Interviewer: The target is an exocyst complex subunit EXOC6/Sec15 C-terminal domain-containing protein from Euteleosteomorpha.

Target sequence: MMFEMREQYGEILLKKWNLTFRQVLDQDNFSPIPVATEEEYRQFTSQFPFQDPELDKLPFPKKLPFSEFVPRVYSQLKEFIYACLKYYEDLHLRYASTHTHTHTHTHTYNI

Starting minibinder: PSMVSRLFRRLIDTTKSHLKEREKERRRKNKESGDDDDGDDDEGIVRVIRANMSQLVIFAADLLNN

Structure prediction before any mutation:
């Protein structure tokens, strides 16, 4: 095979994610997200890394400086990274099953 | 480099290109009108795209570092 199965699957994931990202970007209306209460603000901003002290000072109701693009992309990026990690774990288990990597798993992880 | 790093780089580059295109269009409109008032809907959209871009950079740093 000119390509390893691992590399070919990774290219398929990357292509799928590029298309998904473009769809999110194309569908977004670039409207700031409204938040009416402190609870909505905390609940929303706790889902991803966000720090904006100037925005924290603003009274409610207020608007986040970004659009729905941000939470949608973050959710999709997490799913993509999870899919990549799961794929590599699955390949690792298959390799371990056929080769018995008793000496590498513990030491590699700890270092 | 990892596939994750390549994806983030592509996403950041695509978003920068989109922002640059929106910036060009906003500047052309301002030049034609002769009024550089930033109260337009196009100015608000550019501001949001810049905020989106800033968050993408933070996401990349967070998710790549785990």
């Amino acid at each position: 095979m000119m390509f390893e199965m691992r590399e070919q699957y990774g290219e398929i994931l990357l292509k799928k994610w590029n298309l998904t990202f473009r769809q999110v970007l194309d569908q977004d209306n670039f409207s700031p997200i409204p938040v009416a209460t402190e609870e909505e603000y905390r609940q929303f901003t706790s889902q991803f890394p966000f720090q904006d002290p100037e925005l924290d000072k603003l009274p409610f109701p207020k608007k986040l400086p970004f659009s729905e693009f941000v939470p949608r992309v973050y959710s999709q990026l997490k799913e993509f990274i999870y899919a990549c990690l799961k794929y590599y774990e699955d390949l690792h288990l298959r390799y371990a099953s056929t080769h018995t990597h008793t000496h590498t798993h513990t030491h590699t992880y700890n270092i | 480099p990892s596939m994750v790093s390549r994806l983030f780089r592509r996403l950041i580059d695509t978003t920068k290109s989109h922002l640059k295109e929106r910036e060009k269009e906003r500047r052309r409109k301002n030049k034609e009108s002769g009024d550089d008032d930033d109260g337009d809907d196009d100015e608000g959209i550019v501001r949001v795209i810049r905020a989106n871009m800033s968050q993408l950079v933070i996401f990349a740093a967070d998710l790549l570092n785990n």

Designer: All structures and binding changes here are computed by a model that assesses predicted interfaces, and none is measured.

Interviewer: Phe8, in the binder's first helix, rests against target Leu77 and Ile81. Were the binder to carry p.Phe8Val, how would it fare relative to the starting design?

Designer: Likely on par, so the start remains the running best. Valine has no lasting contact, but new ones elsewhere may compensate, including binder Leu7 with target Leu77.

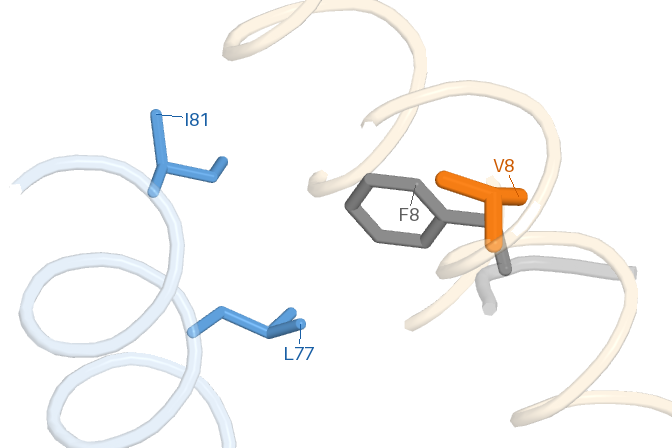
Close-up of p.Phe8Val, with the old side chain gray, the new one orange, and target Leu77 and Ile81 blue. In every panel, a dashed line is a polar contact in that particular model; a bond that most other predictions lack is treated as absent in the text.

Interviewer: Asn65, in the binder's second helix, has no steady partner. Does p.Asn65Ser bring about stronger binding?

Designer: No; predicted binding matches the running best. Serine also leaves the target alone, which probably explains why this polar exchange matters little.

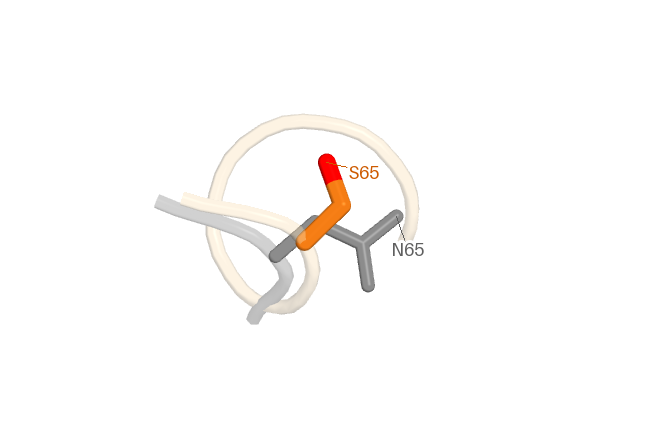
Close-up of p.Asn65Ser, with no target residue near enough to draw.

Interviewer: Binder His18 touches target Leu25, while binder Gln55 hydrogen-bonds to the target's Pro49 backbone and meets Phe50, Phe66 and Val70. Can you tell me whether p.His18Trp with p.Gln55Glu improves affinity?

Designer: No, predicted affinity drops, and the mutant cannot be placed reliably. Burying glutamate's charge among aromatic rings could be costly, but the two substitutions aren't separated here.

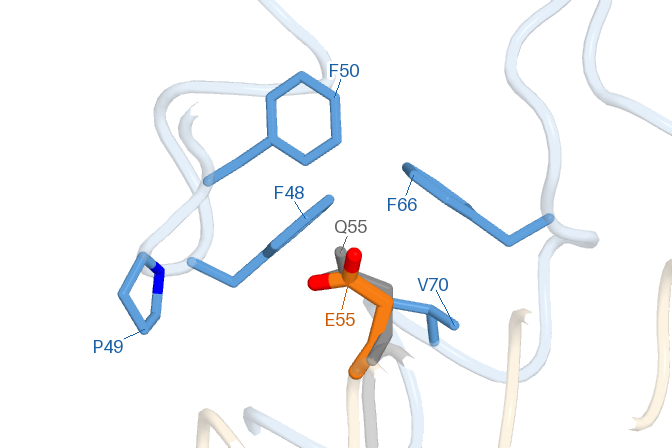
Close-up of p.Gln55Glu with target Phe48, Pro49, Phe50, Phe66 and Val70.

Interviewer: Binder Leu7 lies against target Trp17 and Phe80. Is it true that p.Leu7Asn would impair recognition?

Designer: True, recognition is predicted to suffer, with no dependable bound arrangement. Asparagine is close to leucine in size, but its amide probably gives up water without finding partners on that aromatic surface.

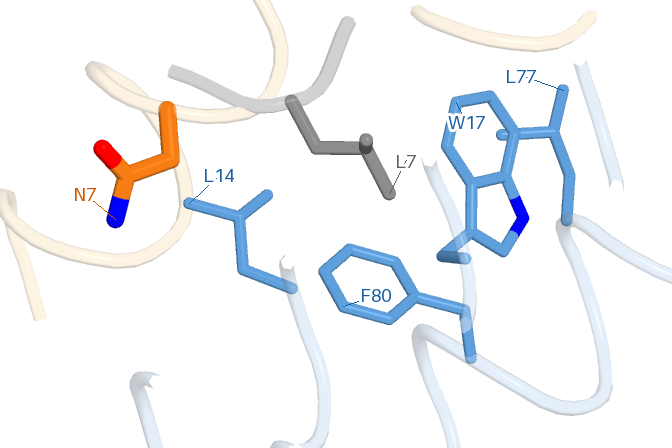
Close-up of p.Leu7Asn with target Leu14, Trp17, Leu77 and Phe80.

Interviewer: Binder Arg10 has no persistent target contact. Would p.Arg10Leu be a gain or a loss for binding?

Designer: Neither, as modelled. Leucine reaches target Asn18 and binder Leu7 picks up target Leu77, while binder Phe8 loses target Ile81. These small shifts may cancel.

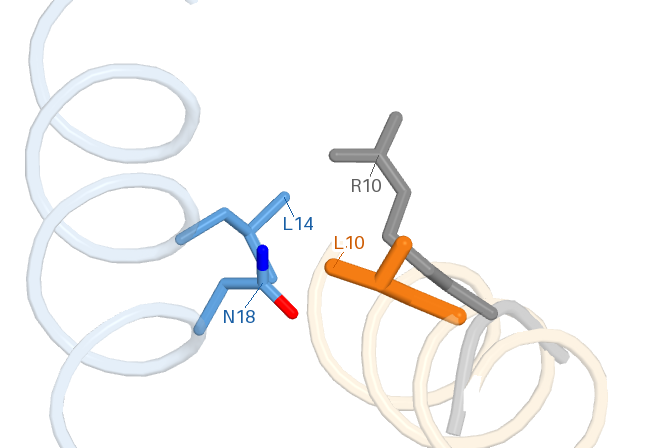
Close-up of p.Arg10Leu with target Leu14 and Asn18.

Interviewer: Binder Asp62 touches target Pro49, and binder Leu63 meets target Tyr74, Leu77 and Ile81. How would a mutant with p.Asp62Lys and p.Leu63Met fare?

Designer: Likely level with the running best. Both new residues keep the same partners. Methionine seems an adequate hydrophobic stand-in for leucine, and the charge reversal beside it appears tolerated.

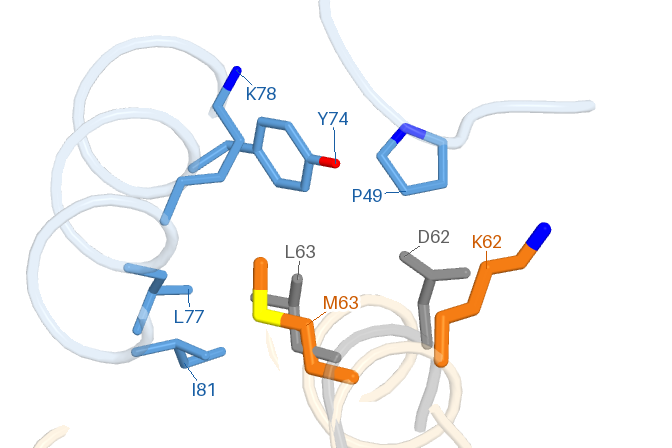
Close-up of p.Asp62Lys and p.Leu63Met with target Pro49, Tyr74, Leu77, Lys78 and Ile81.

Interviewer: Binder Gln55 and Asp62 both contact target Pro49, the former through its backbone. Does p.Gln55Glu with p.Asp62Ile bring about stronger binding?

Designer: No, predicted binding weakens, and the binder's placement is uncertain. Both mutants carrying Glu55 have lost ground, which casts suspicion on it without isolating it. Charged glutamate also cannot donate glutamine's hydrogen bond.

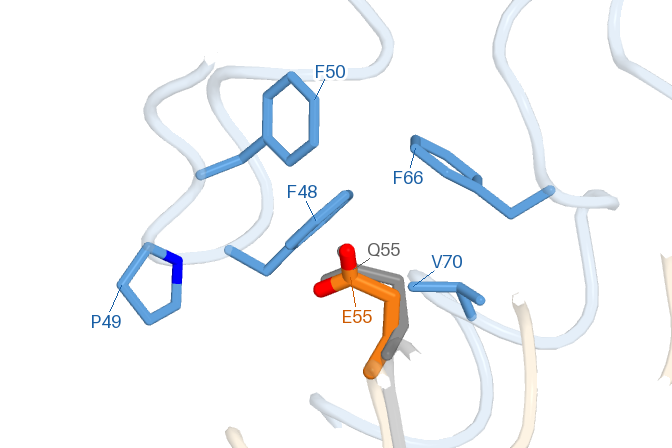
Close-up of p.Gln55Glu with target Pro49, Phe50, Phe66 and Val70.

Interviewer: Binder Asn52 hydrogen-bonds to both the backbone and side chain of target Ser67, and touches the target's Phe69 and Val70. Could you say whether p.Asn52Arg improves affinity?

Designer: No, affinity is expected to fall, and no convincing complex emerges. Long, charged arginine probably cannot fit where a compact amide makes those bonds.

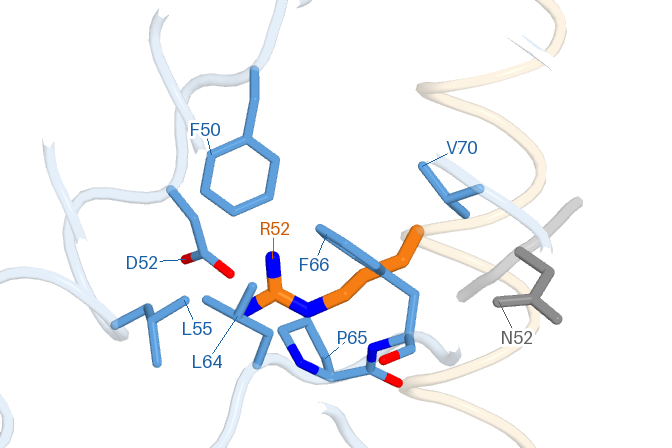
Close-up of p.Asn52Arg laid onto the earlier design's pose, with target Phe50, Pro65, Phe66 and Val70.

Interviewer: Then take p.Asn52Gln, which keeps an amide at that position facing target Ser67. It would impair recognition: true or false?

Designer: True, by prediction, and again the bound geometry is unresolved. Glutamine adds just one methylene, so the site seems to need asparagine's exact reach as well as its chemistry.

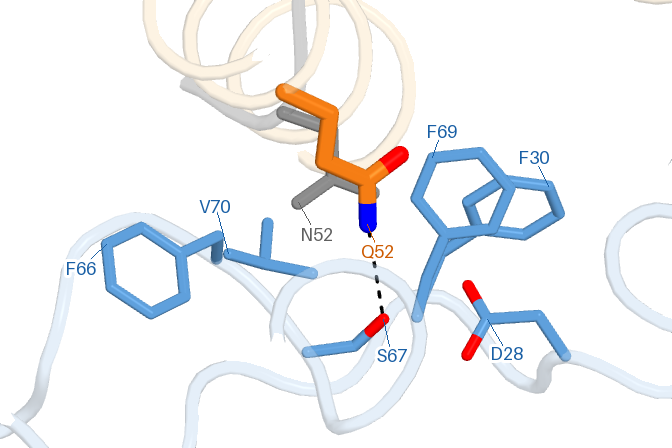
Close-up of p.Asn52Gln with target Phe66, Ser67, Phe69 and Val70.

Interviewer: Binder Val48 nestles among target Phe30, Pro32, Phe66 and Ser67. Is p.Val48Leu a gain or a loss?

Designer: A predicted loss, without a trustworthy structure to inspect. Leucine is also hydrophobic, but it is longer and branches farther out, so it may crowd a spot that suits valine.

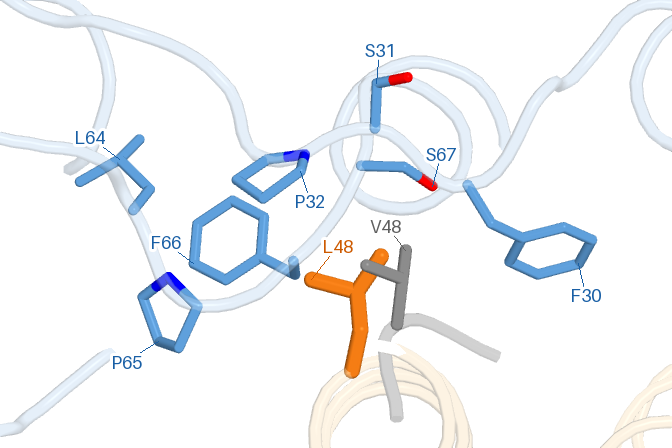
Close-up of p.Val48Leu with target Phe30, Pro32, Phe66 and Ser67.

Interviewer: Binder Ile49 leans on target Phe30. With p.Ile49Tyr, how would the binder fare against the running best, still the starting design?

Designer: Likely better, and this mutant becomes the running best. Tyrosine stays on target Phe30, perhaps benefiting from contact between rings. Binder His18 also gains a hydrogen bond to target Asp26, while binder Ile45 leaves target Phe30.

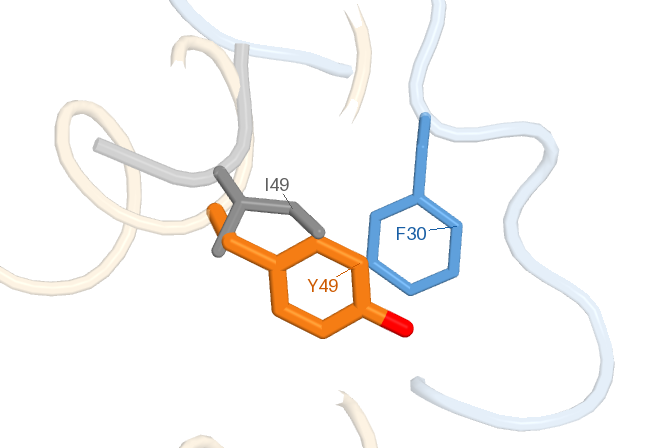
Close-up of p.Ile49Tyr with target Phe30.

Interviewer: Binder Thr15 only grazes target Phe21, Leu25 and Phe69, and binder Leu56 sits against that same Phe69. Do p.Thr15Leu and p.Leu56Lys together strengthen binding?

Designer: No, computed binding weakens greatly, and the mutant has no well-defined position on the target. Lysine's charge in a hydrophobic patch is a plausible cause, though crowding by the new leucine could contribute.

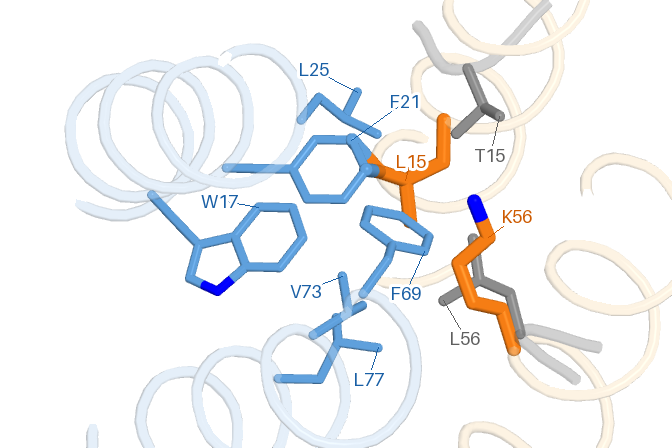
Close-up of p.Thr15Leu and p.Leu56Lys with target Phe21, Leu25, Phe69 and Val73.

Interviewer: Binder Asp62 still touches target Pro49. Can you tell me whether p.Asp62Ile alone improves affinity?

Designer: No, modelled affinity is steady, so it isn't kept. Isoleucine holds on to target Pro49, though binder Gln55 and Ile58 lose their contacts there. This tolerance points further toward Glu55 as the trouble in the earlier pairing.

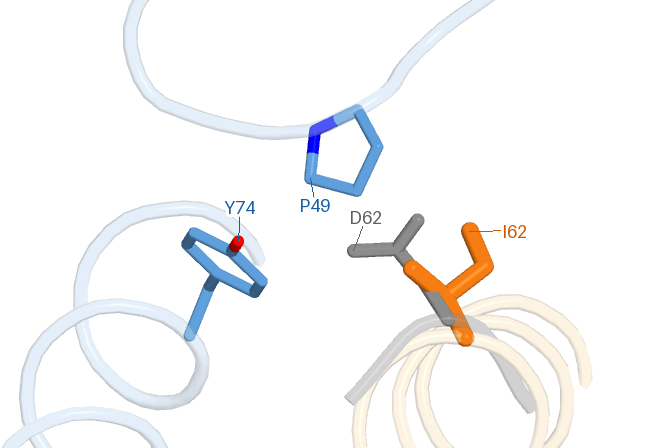
Close-up of p.Asp62Ile with target Pro49 and Tyr74.

Interviewer: Binder His18 now contacts target Leu25, Asp26 and Phe30, and binder Gln55 meets the target's Phe48, Val70 and Pro49 backbone. Is it true that p.His18Trp with p.Gln55Trp would impair recognition?

Designer: Not true; predicted recognition improves greatly, and both join Tyr49 in the running best. Trp18 spreads over target Asn18, Phe21, Arg22 and Leu25, while Trp55 lies against target Phe48, Phe50 and Val70. The broad rings may bury enough surface to outweigh the lost hydrogen bonds, but neither can take the credit alone.

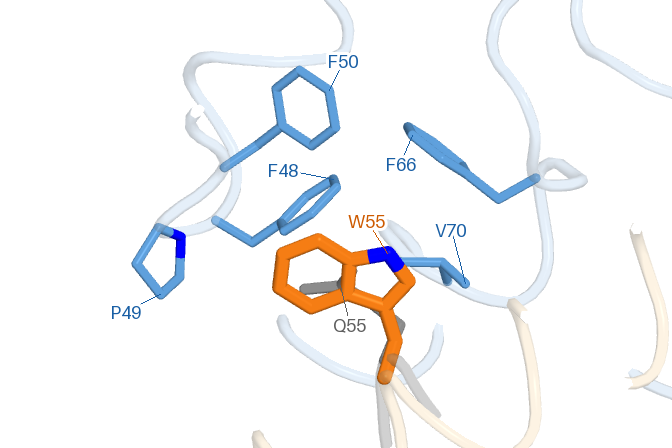
Close-up of p.Gln55Trp with target Phe48, Pro49, Phe50, Phe66 and Val70.

Interviewer: Binder Phe8 now touches target Leu77, Phe80 and Ile81, while binder Ala61 has no regular partner. Would p.Phe8Val with p.Ala61Gly be a gain or a loss?

Designer: Neither is predicted, and the running best stands. Valine still reaches target Phe80 and Ile81, and glycine makes no lasting contact. Again, a ring seems optional at binder position 8.

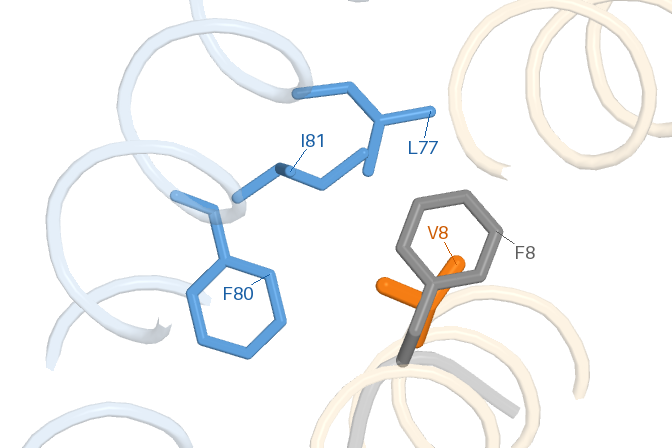
Close-up of p.Phe8Val with target Leu77, Phe80 and Ile81.

Interviewer: Binder Gly44 has no stable contact, and binder Trp55 meets target Phe48, Phe50 and Val70. Were the binder to carry p.Gly44Gln and p.Trp55Gln, how would it fare?

Designer: Likely far worse than the running best. Gln44 hydrogen-bonds to the target's Phe30 backbone and touches its Pro32. Gln55 regains the target's Pro49 backbone but loses Phe50. Reduced aromatic packing or a poor fit at position 44 could be responsible; the contacts don't settle which.

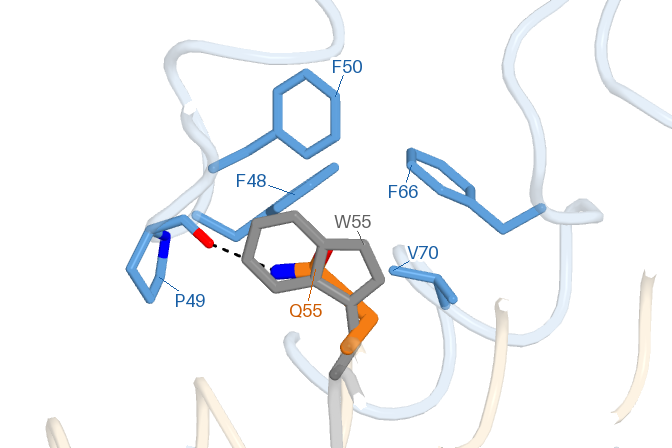
Close-up of p.Trp55Gln with target Phe48, Pro49, Phe50, Phe66 and Val70.

Interviewer: Binder Leu63 sits among target Tyr74, Leu77, Lys78 and Ile81. Does p.Leu63Asp bring about stronger binding?

Designer: No, predicted binding is much weaker. Aspartate forms a salt bridge with target Lys78, but loses the other partners, and the binder shifts. A charge pair apparently cannot replace the hydrophobic cover that leucine or methionine provides.

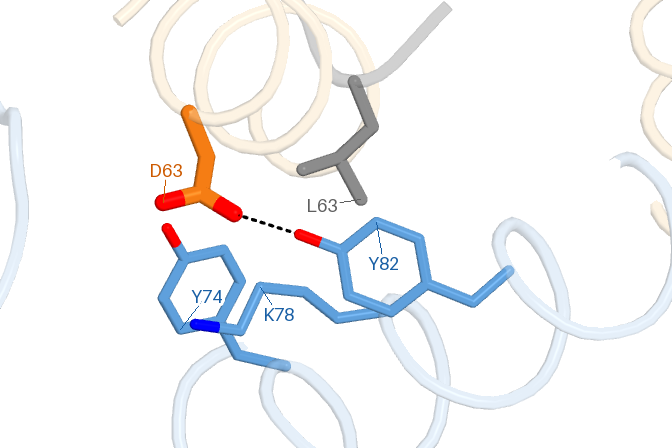
Close-up of p.Leu63Asp, the old binder laid onto the new pose, with target Tyr74, Lys78 and Tyr82.

Interviewer: Binder Phe59 contacts target Phe48, Val70, Tyr74 and Leu77, and binder Asp62 just brushes that Tyr74. Could you say whether p.Phe59Ile with p.Asp62Ile improves affinity?

Designer: Yes, computed affinity improves, and both enter the running best. Ile59 trades target Val70 for Val73, and Ile62 settles on target Pro49. The branched side chains may fit this nonpolar surface better together. Ile62 alone changed little, but in a different background, so the gain can't be assigned to Ile59.

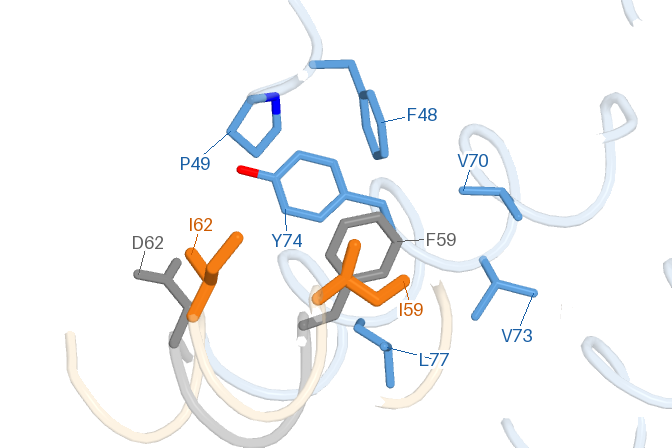
Close-up of p.Phe59Ile and p.Asp62Ile with target Phe48, Pro49, Val70, Val73, Tyr74 and Leu77.

Interviewer: Binder Trp55 now touches target Phe48, Phe50, Phe66 and Val70. On its own, p.Trp55Gln would impair recognition. True?

Designer: Not true; predicted recognition stays about steady, and the running best keeps Trp55. Glutamine retains all those partners except Phe48. Tryptophan therefore seems dispensable here, and the earlier large loss may reflect Gln44 or the different neighbours at binder positions 59 and 62.

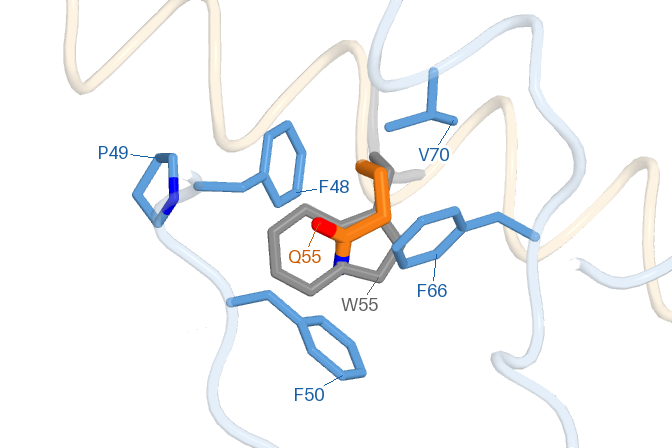
Close-up of p.Trp55Gln with target Phe48, Phe50, Phe66 and Val70.

Interviewer: Which design comes out best overall?

Designer: The one carrying p.His18Trp, p.Ile49Tyr, p.Gln55Trp, p.Phe59Ile and p.Asp62Ile. It is predicted to bind far better than the start, with a confidently modelled interface.

Its sequence: PSMVSRLFRRLIDTTKSWLKEREKERRRKNKESGDDDDGDDDEGIVRVYRANMSWLVIIAAILLNN

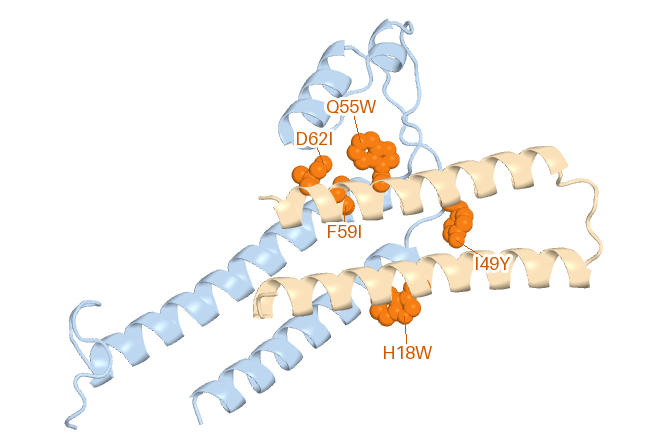
The whole final complex, with the target pale blue, the binder pale orange, and side chains that differ from the start as orange spheres.

Interviewer: What does this target want from a binder?

Designer: The predictions favor a largely hydrophobic face across both helices, with one precise polar anchor: binder Asn52 bonded to target Ser67. Nearby, they favor compact valine at binder position 48 and tyrosine at 49, both against target Phe30. Tyr49 is the only gain traced to a single substitution. Binder positions 7 and 63 do best with nonpolar side chains, and 56 probably does too.

Tryptophans at binder positions 18 and 55 are favored as a pair, as are isoleucines at 59 and 62, though glutamine serves about equally at 55 once those isoleucines are present. Positions 8, 10 and 65 tolerate the changes tried.

The predictions argue against lengthening binder Val48 or Asn52, making Leu7 polar, or putting an acid at 63, even for a salt bridge. On evidence from paired substitutions only, they also disfavor glutamate at 55 and lysine at 56.